Point mutations in a minibinder against a DUF177 protein

The target is a DUF177 domain-containing protein from Bacteroidales, possibly just one domain of it. The site combines a helix bearing acidic and hydrophobic side chains with nearby loops and strand residues, including a methionine and several charged groups.

Target sequence: MPKGRSLLELSFGREFFDSFGNSEVLDADLKAVLHVDNHSLTVDVACEISGSVTVECDRCLEDLEIPVETSFEESYAPQTDELDLSQDIYDYILVSLPMQRVHPDGGCNGETIKYLSK

Starting binder, 69 residues: NPNRKYFFYLEALGISMWVTMAEFQAMYEEVGRRLLEGRRQGDEEAYEMYRDIFNEALAFRAYIVRYLQ

In silico complex, binder last:
Amino acid sequence: MPKGRSLLELSFGREFFDSFGNSEVLDADLKAVLHVDNHSLTVDVACEISGSVTVECDRCLEDLEIPVETSFEESYAPQTDELDLSQDIYDYILVSLPMQRVHPDGGCNGETIKYLSK
Amino acid sequence: NPNRKYFFYLEALGISMWVTMAEFQAMYEEVGRRLLEGRRQGDEEAYEMYRDIFNEALAFRAYIVRYLQ
Repeated sequence: MPKGRSLLELSFGREFFDSFGNSEVLDADLKAVLHVDNHSLTVDVACEISGSVTVECDRCLEDLEIPVETSFEESYAPQTDELDLSQDIYDYILVSLPMQRVHPDGGCNGETIKYLSK
Repeated sequence: NPNRKYFFYLEALGISMWVTMAEFQAMYEEVGRRLLEGRRQGDEEAYEMYRDIFNEALAFRAYIVRYLQ
């Protein structure tokens, strides 16, 4: 990593979530903007994550697109010249997802609702 | 029924609890916060523990939201 301030932009698709063994996220279209300040012994990162993920609707099991808007600021003391933020980015996205994931009223597939209700 | 309680076994800690939906949601959100705090503070033990708890809560979330409501 270069010493001093940098700006990075990363994109994440489904493959990112596959690498963490997550089968709940069916698709993803995410961007992370990183403001990195390398002080040599420590690295300060401000990360802004935006976009969407696709999961199964809890009611009808059809695709549901959930908007993602989350960010973090953290300081690191990497032991090498590399800093891998993948786990932090994954964690913040995953925690940002709501517990209940359903289409708004009228958005669910009626045939699937019938099977799920009995 | 907001007073209905669900049995949640938390394997990571070997404990059981009976929770309402509201209590489970509060726990789900709190565990998520503690996961992120553990990571931010470099507390590997807390981070790993809350990550495991959060993953168990995710599995139970699907169960209670889809089948037990």

Nothing here is measured experimentally: the structures and the effects on binding are all computational predictions. Each mutant is made from, and compared with, the working design, meaning the best one so far. Mutations are always in the binder.

A22->R, Q25->K and Y28->F, all in helix 1, are together predicted to diminish binding. Position 22 has no stable contact either way, and K25 and F28 lie against target M99 as their predecessors do. Binder R66 slips off target L61, but the contacts offer no clear explanation.

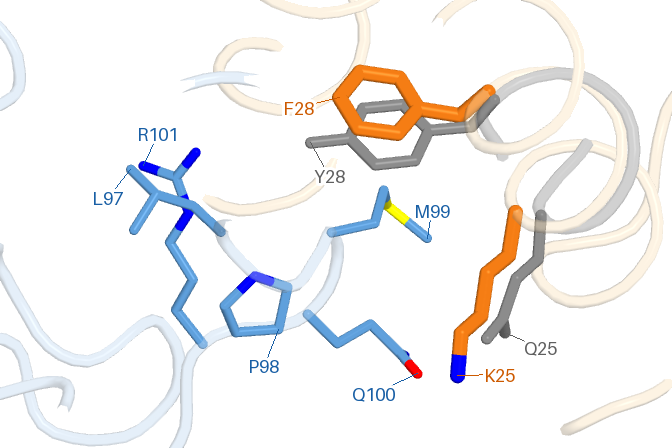
Y28->F and Q25->K beside target L97 to R101, with old side chains gray, new ones orange and target residues blue. In every panel, a dashed line is a polar contact in that particular model; the discussion ignores those that don't recur across predictions.

Combining R39->K in helix 1 with R61->D and R66->K in helix 2 is also predicted to diminish binding. K39 keeps the salt bridge to target D88, while K66 loses those to target E56 and D58. D61 gives up bridges to target E24 and D58 and puts a negative charge near the latter. Repulsion is a plausible cause, though it is not isolated.

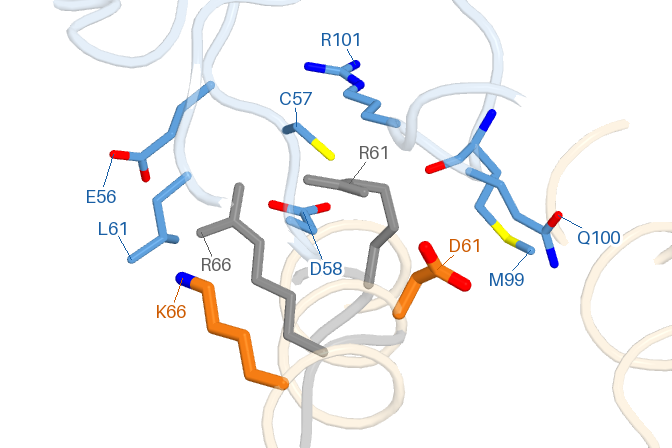
R61->D and R66->K near target E56, D58, L61 and M99.

Y28->R alone is predicted to diminish binding sharply. The tyrosine rests against target M99, and the mutant cannot be placed reliably on the target. A charged side chain is probably a poor substitute for an aromatic ring beside methionine.

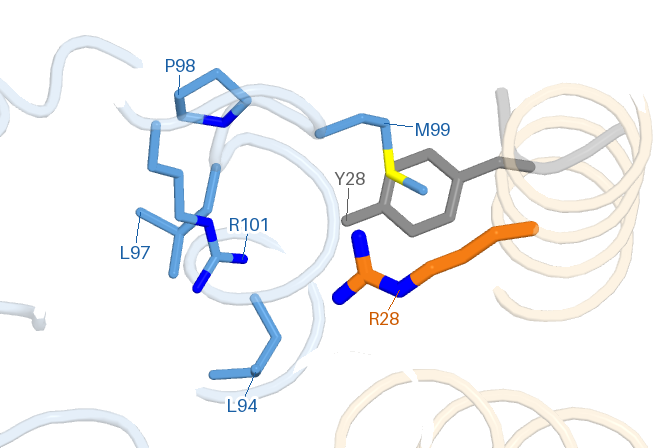
Y28->R with target L97, P98, M99 and R101.

F24->L in helix 1 leaves predicted binding about the same. Leucine still meets target M99, although binder M21 no longer does, so the ring seems dispensable here.

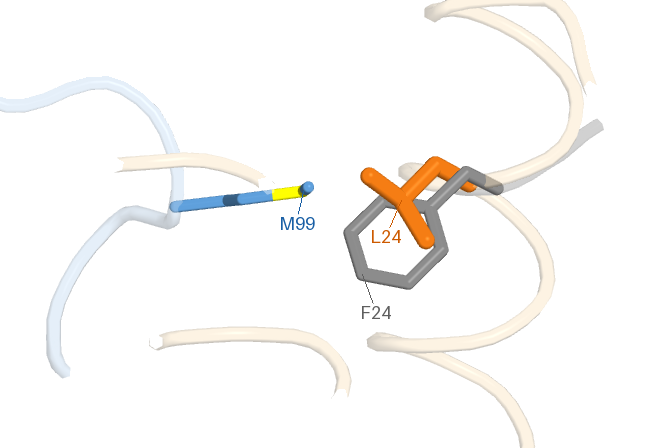
F24->L next to target M99.

R66->N makes little difference to predicted binding. It removes salt bridges to target E56 and D58 and contact with target L61, while binder L35 gains target V95. Those bridges apparently add little, as is common for solvent-exposed ion pairs.

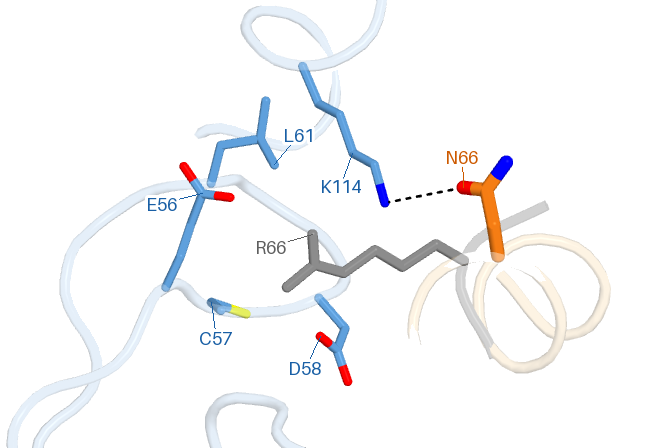
R66->N near target E56, D58 and L61.

Pairing F24->V with Q25->W is predicted to diminish binding. W25 keeps contact with target M99 and adds a hydrogen bond to target Q100, but binder V24 and M21 both lose M99. Valine may be too short, although the tryptophan could also be responsible.

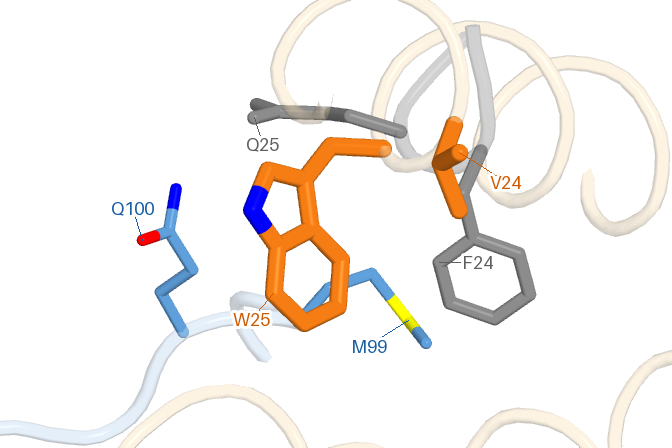
Q25->W and F24->V beside target M99 and Q100.

With R66->V, predicted binding is essentially unchanged. Like asparagine, valine drops the arginine's contacts and forms no lasting ones of its own. The starting sequence is still the working design.

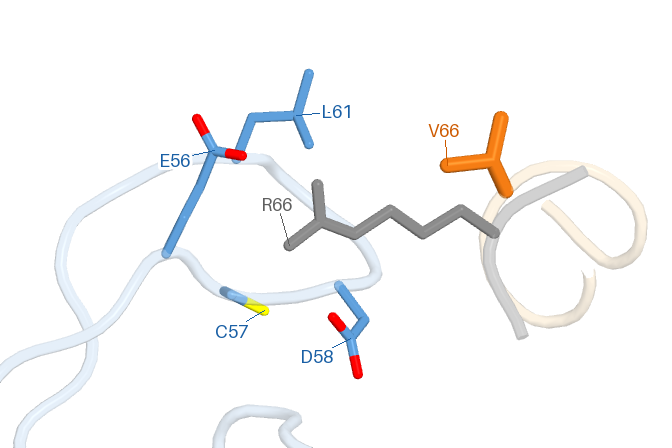
R66->V near target E56, D58 and L61.

R61->T with R66->N is predicted to boost binding, and both mutations enter the working design. R61 bridges to target E24 and D58 and hydrogen-bonds to the M99 backbone, but sits near the target's positive R101. The smaller T61 simply nestles against target M99 and Q100, while N66 hydrogen-bonds to the backbone of target D58 and R59. Binder Y28, L35 and L58 gain contacts with target P98, V95 and M99 respectively, and binder M21 loses M99. Since R66->N alone is neutral, threonine likely makes the difference, perhaps by letting the helices settle closer.

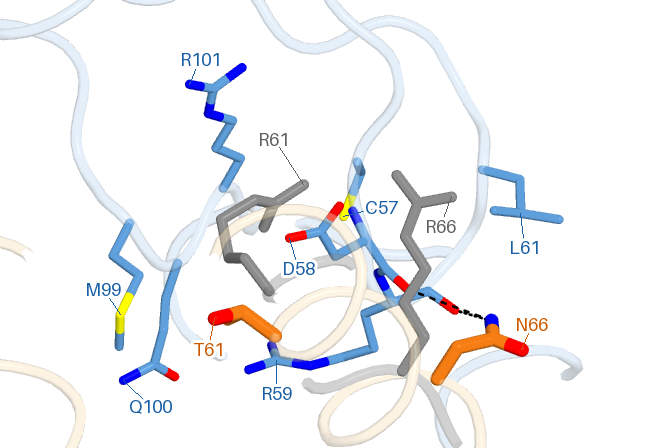
R61->T and R66->N with target D58, R59, M99 and Q100.

N66->W has no appreciable effect on predicted binding. It exchanges the backbone hydrogen bonds for hydrophobic contact with target L61 and L116, apparently an even trade, so N66 stays.

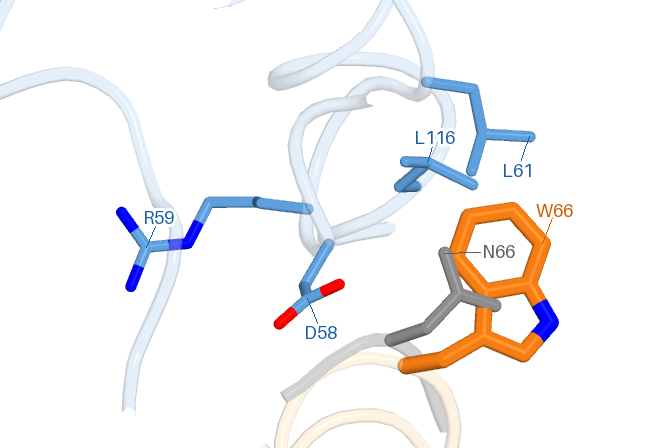
N66->W among target D58, R59, L61 and L116.

L58->R in helix 2 is predicted to boost binding and is carried forward. Leucine touches target M99 and R101. Arginine forms salt bridges with target E24 and D58 and a hydrogen bond to the M99 backbone, the same partners binder R61 has in the starting design. These seem to outweigh the nearby positive charge of target R101, along with contacts lost between binder Y28 and target L97 and P98, and between binder A62 and target D58. Position 58 may be the better place from which to reach the acidic pair.

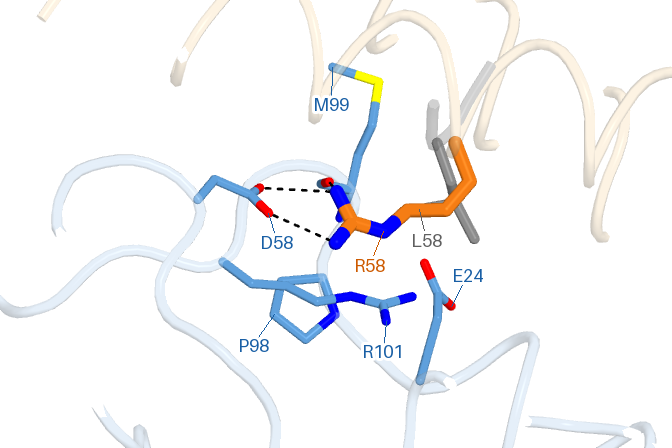
L58->R with target E24, D58, M99 and R101.

For R58->V plus A62->V, the prediction is greatly diminished binding. V58 only grazes target E24 and R101, without the arginine's salt bridges or hydrogen bond, and position 62 loses its faint contact with target D58. The bridge from binder R40 to target E74 also goes. Losing R58 is the likeliest cause, though V62 may contribute.

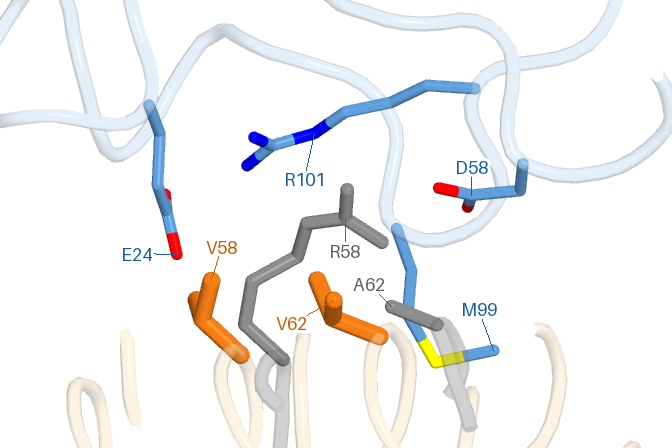
R58->V and A62->V near target E24, D58 and R101.

Predicted binding holds level with R34->Q and T61->A, and neither is kept. Position 34 in helix 1 has no consistent target contact with either residue. A61 retains target M99 but loses Q100, suggesting that being small and uncharged matters more here than threonine's hydroxyl.

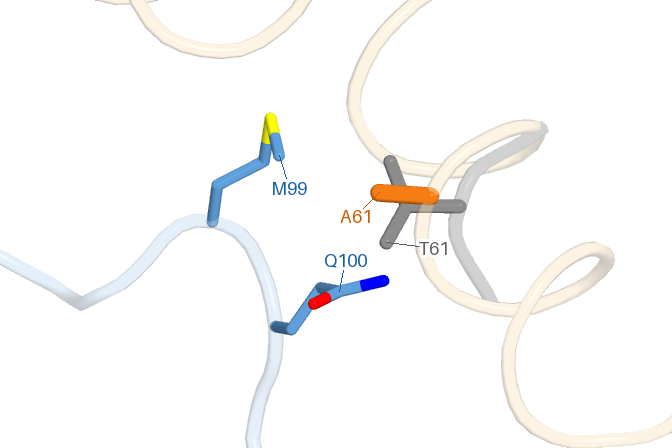
T61->A beside target M99 and Q100.

Together, F24->I, V31->A and N66->R are predicted to boost binding, and all three join the working design. I24 maintains contact with target M99, position 31 in helix 1 stays off the target, and R66 leans on target L61 in place of a backbone hydrogen bond to target D58. Binder Y28 regains its hydrogen bond to the target L97 backbone and its contact with P98. A better seat for Y28 could explain the gain, but no single mutation can be credited.

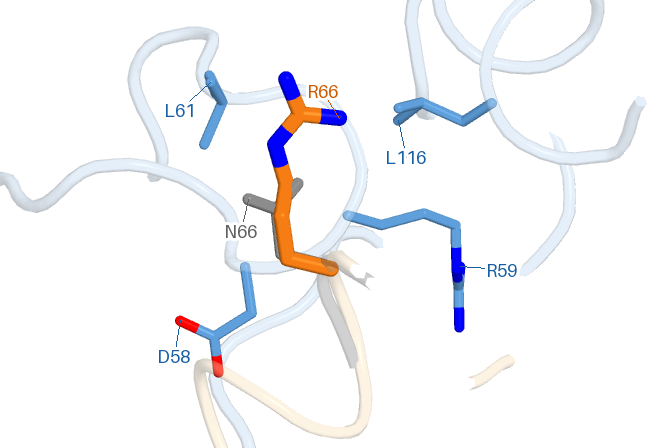
N66->R near target D58, R59, L61 and L116.

Y47->S in helix 2 is predicted to leave binding much as it is, and is not adopted. Serine loses the tyrosine's hydrogen bonds to target Q87 and D91, and binder R40 loses its bridge to target E74. In possible compensation, binder R39 picks up a salt bridge to target D91, and binder Y28 a hydrogen bond to the target P98 backbone.

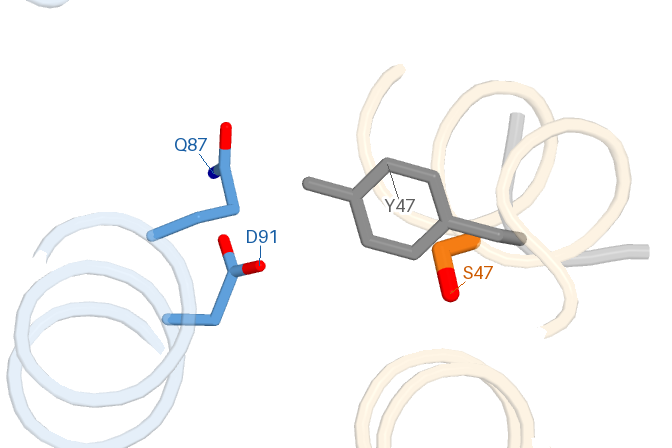
Y47->S beside target Q87 and D91.

The mutant carrying L36->Q, R39->A and R58->L is predicted to diminish binding severely. In the working design, L36 in helix 1 lies against target D91, Y92 and V95, R39 pairs with target D88, and R58 pairs with target E24 and D58. No dependable binding orientation emerges for the mutant, perhaps because its hold on the target's helix and loops weakens at once.

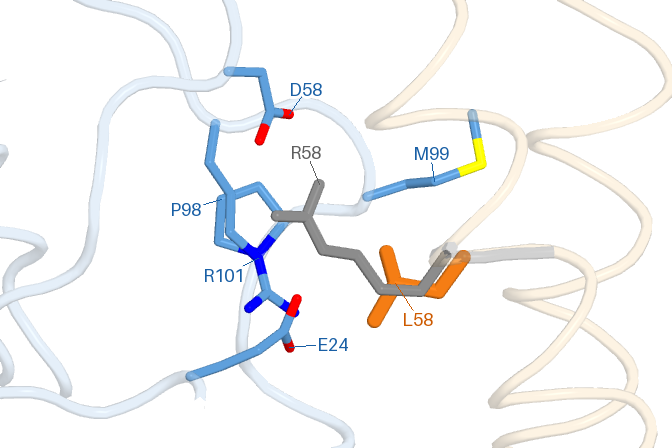
R58->L, with the mutant overlaid on the working design's pose, near target E24, D58, M99 and R101.

Y28->F, R39->M and F54->R are predicted to diminish binding by a wide margin. F28 keeps target M99 but loses P98 and the hydrogen bond to L97, and M39 loses target Q87 and D88. In helix 2, R54 leaves the hydrophobic target residues L94 and V95 to pair with target E24, close to R101, while binder R58 loses its own bridge to E24. The two arginines may compete, though any of the three mutations could matter.

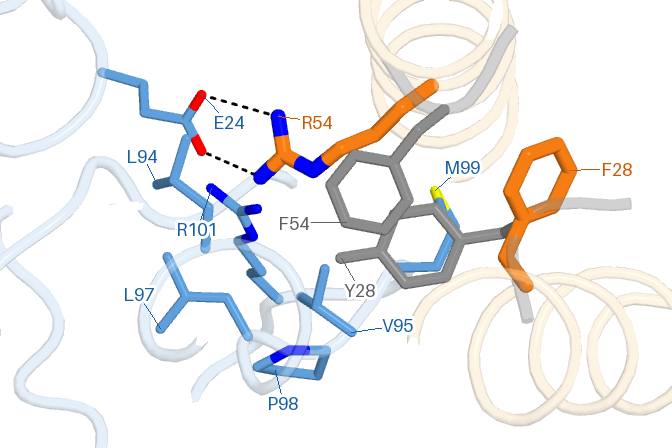
F54->R and Y28->F with target E24, L94, V95, L97 and M99.

The best design overall carries F24->I, V31->A, L58->R and R61->T, with position 66 back at its original arginine. It is predicted to bind far better than the start, and its interface is modelled with confidence.

Its sequence: NPNRKYFFYLEALGISMWVTMAEIQAMYEEAGRRLLEGRRQGDEEAYEMYRDIFNEARAFTAYIVRYLQ

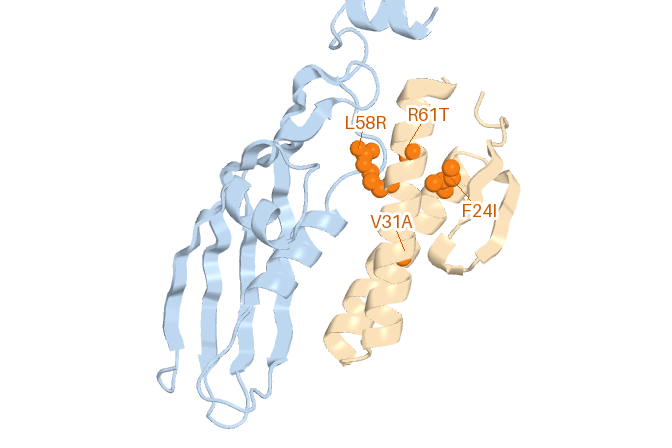
The whole final complex, with the target pale blue, the binder pale orange and side chains that differ from the start as orange spheres.

For this target, the predictions favor a binder that surrounds target M99 with tyrosine at 28, a hydrophobic side chain larger than valine at 24, and a small neutral residue at 61. They also favor arginine at binder position 58 to engage target E24 and D58. Along the target helix, binder L35, L36 and F54 cover the patch formed by Y92, L94 and V95, while binder R39 pairs with target D88, although none of these is tested alone. Binder positions 47 and 66 tolerate substitution despite their polar contacts.

The clearest thing to avoid, by prediction, is arginine at binder position 28. The combined mutants also argue against an acid at 61, a hydrophobic replacement for R58, and polar or charged side chains at 36 and 54.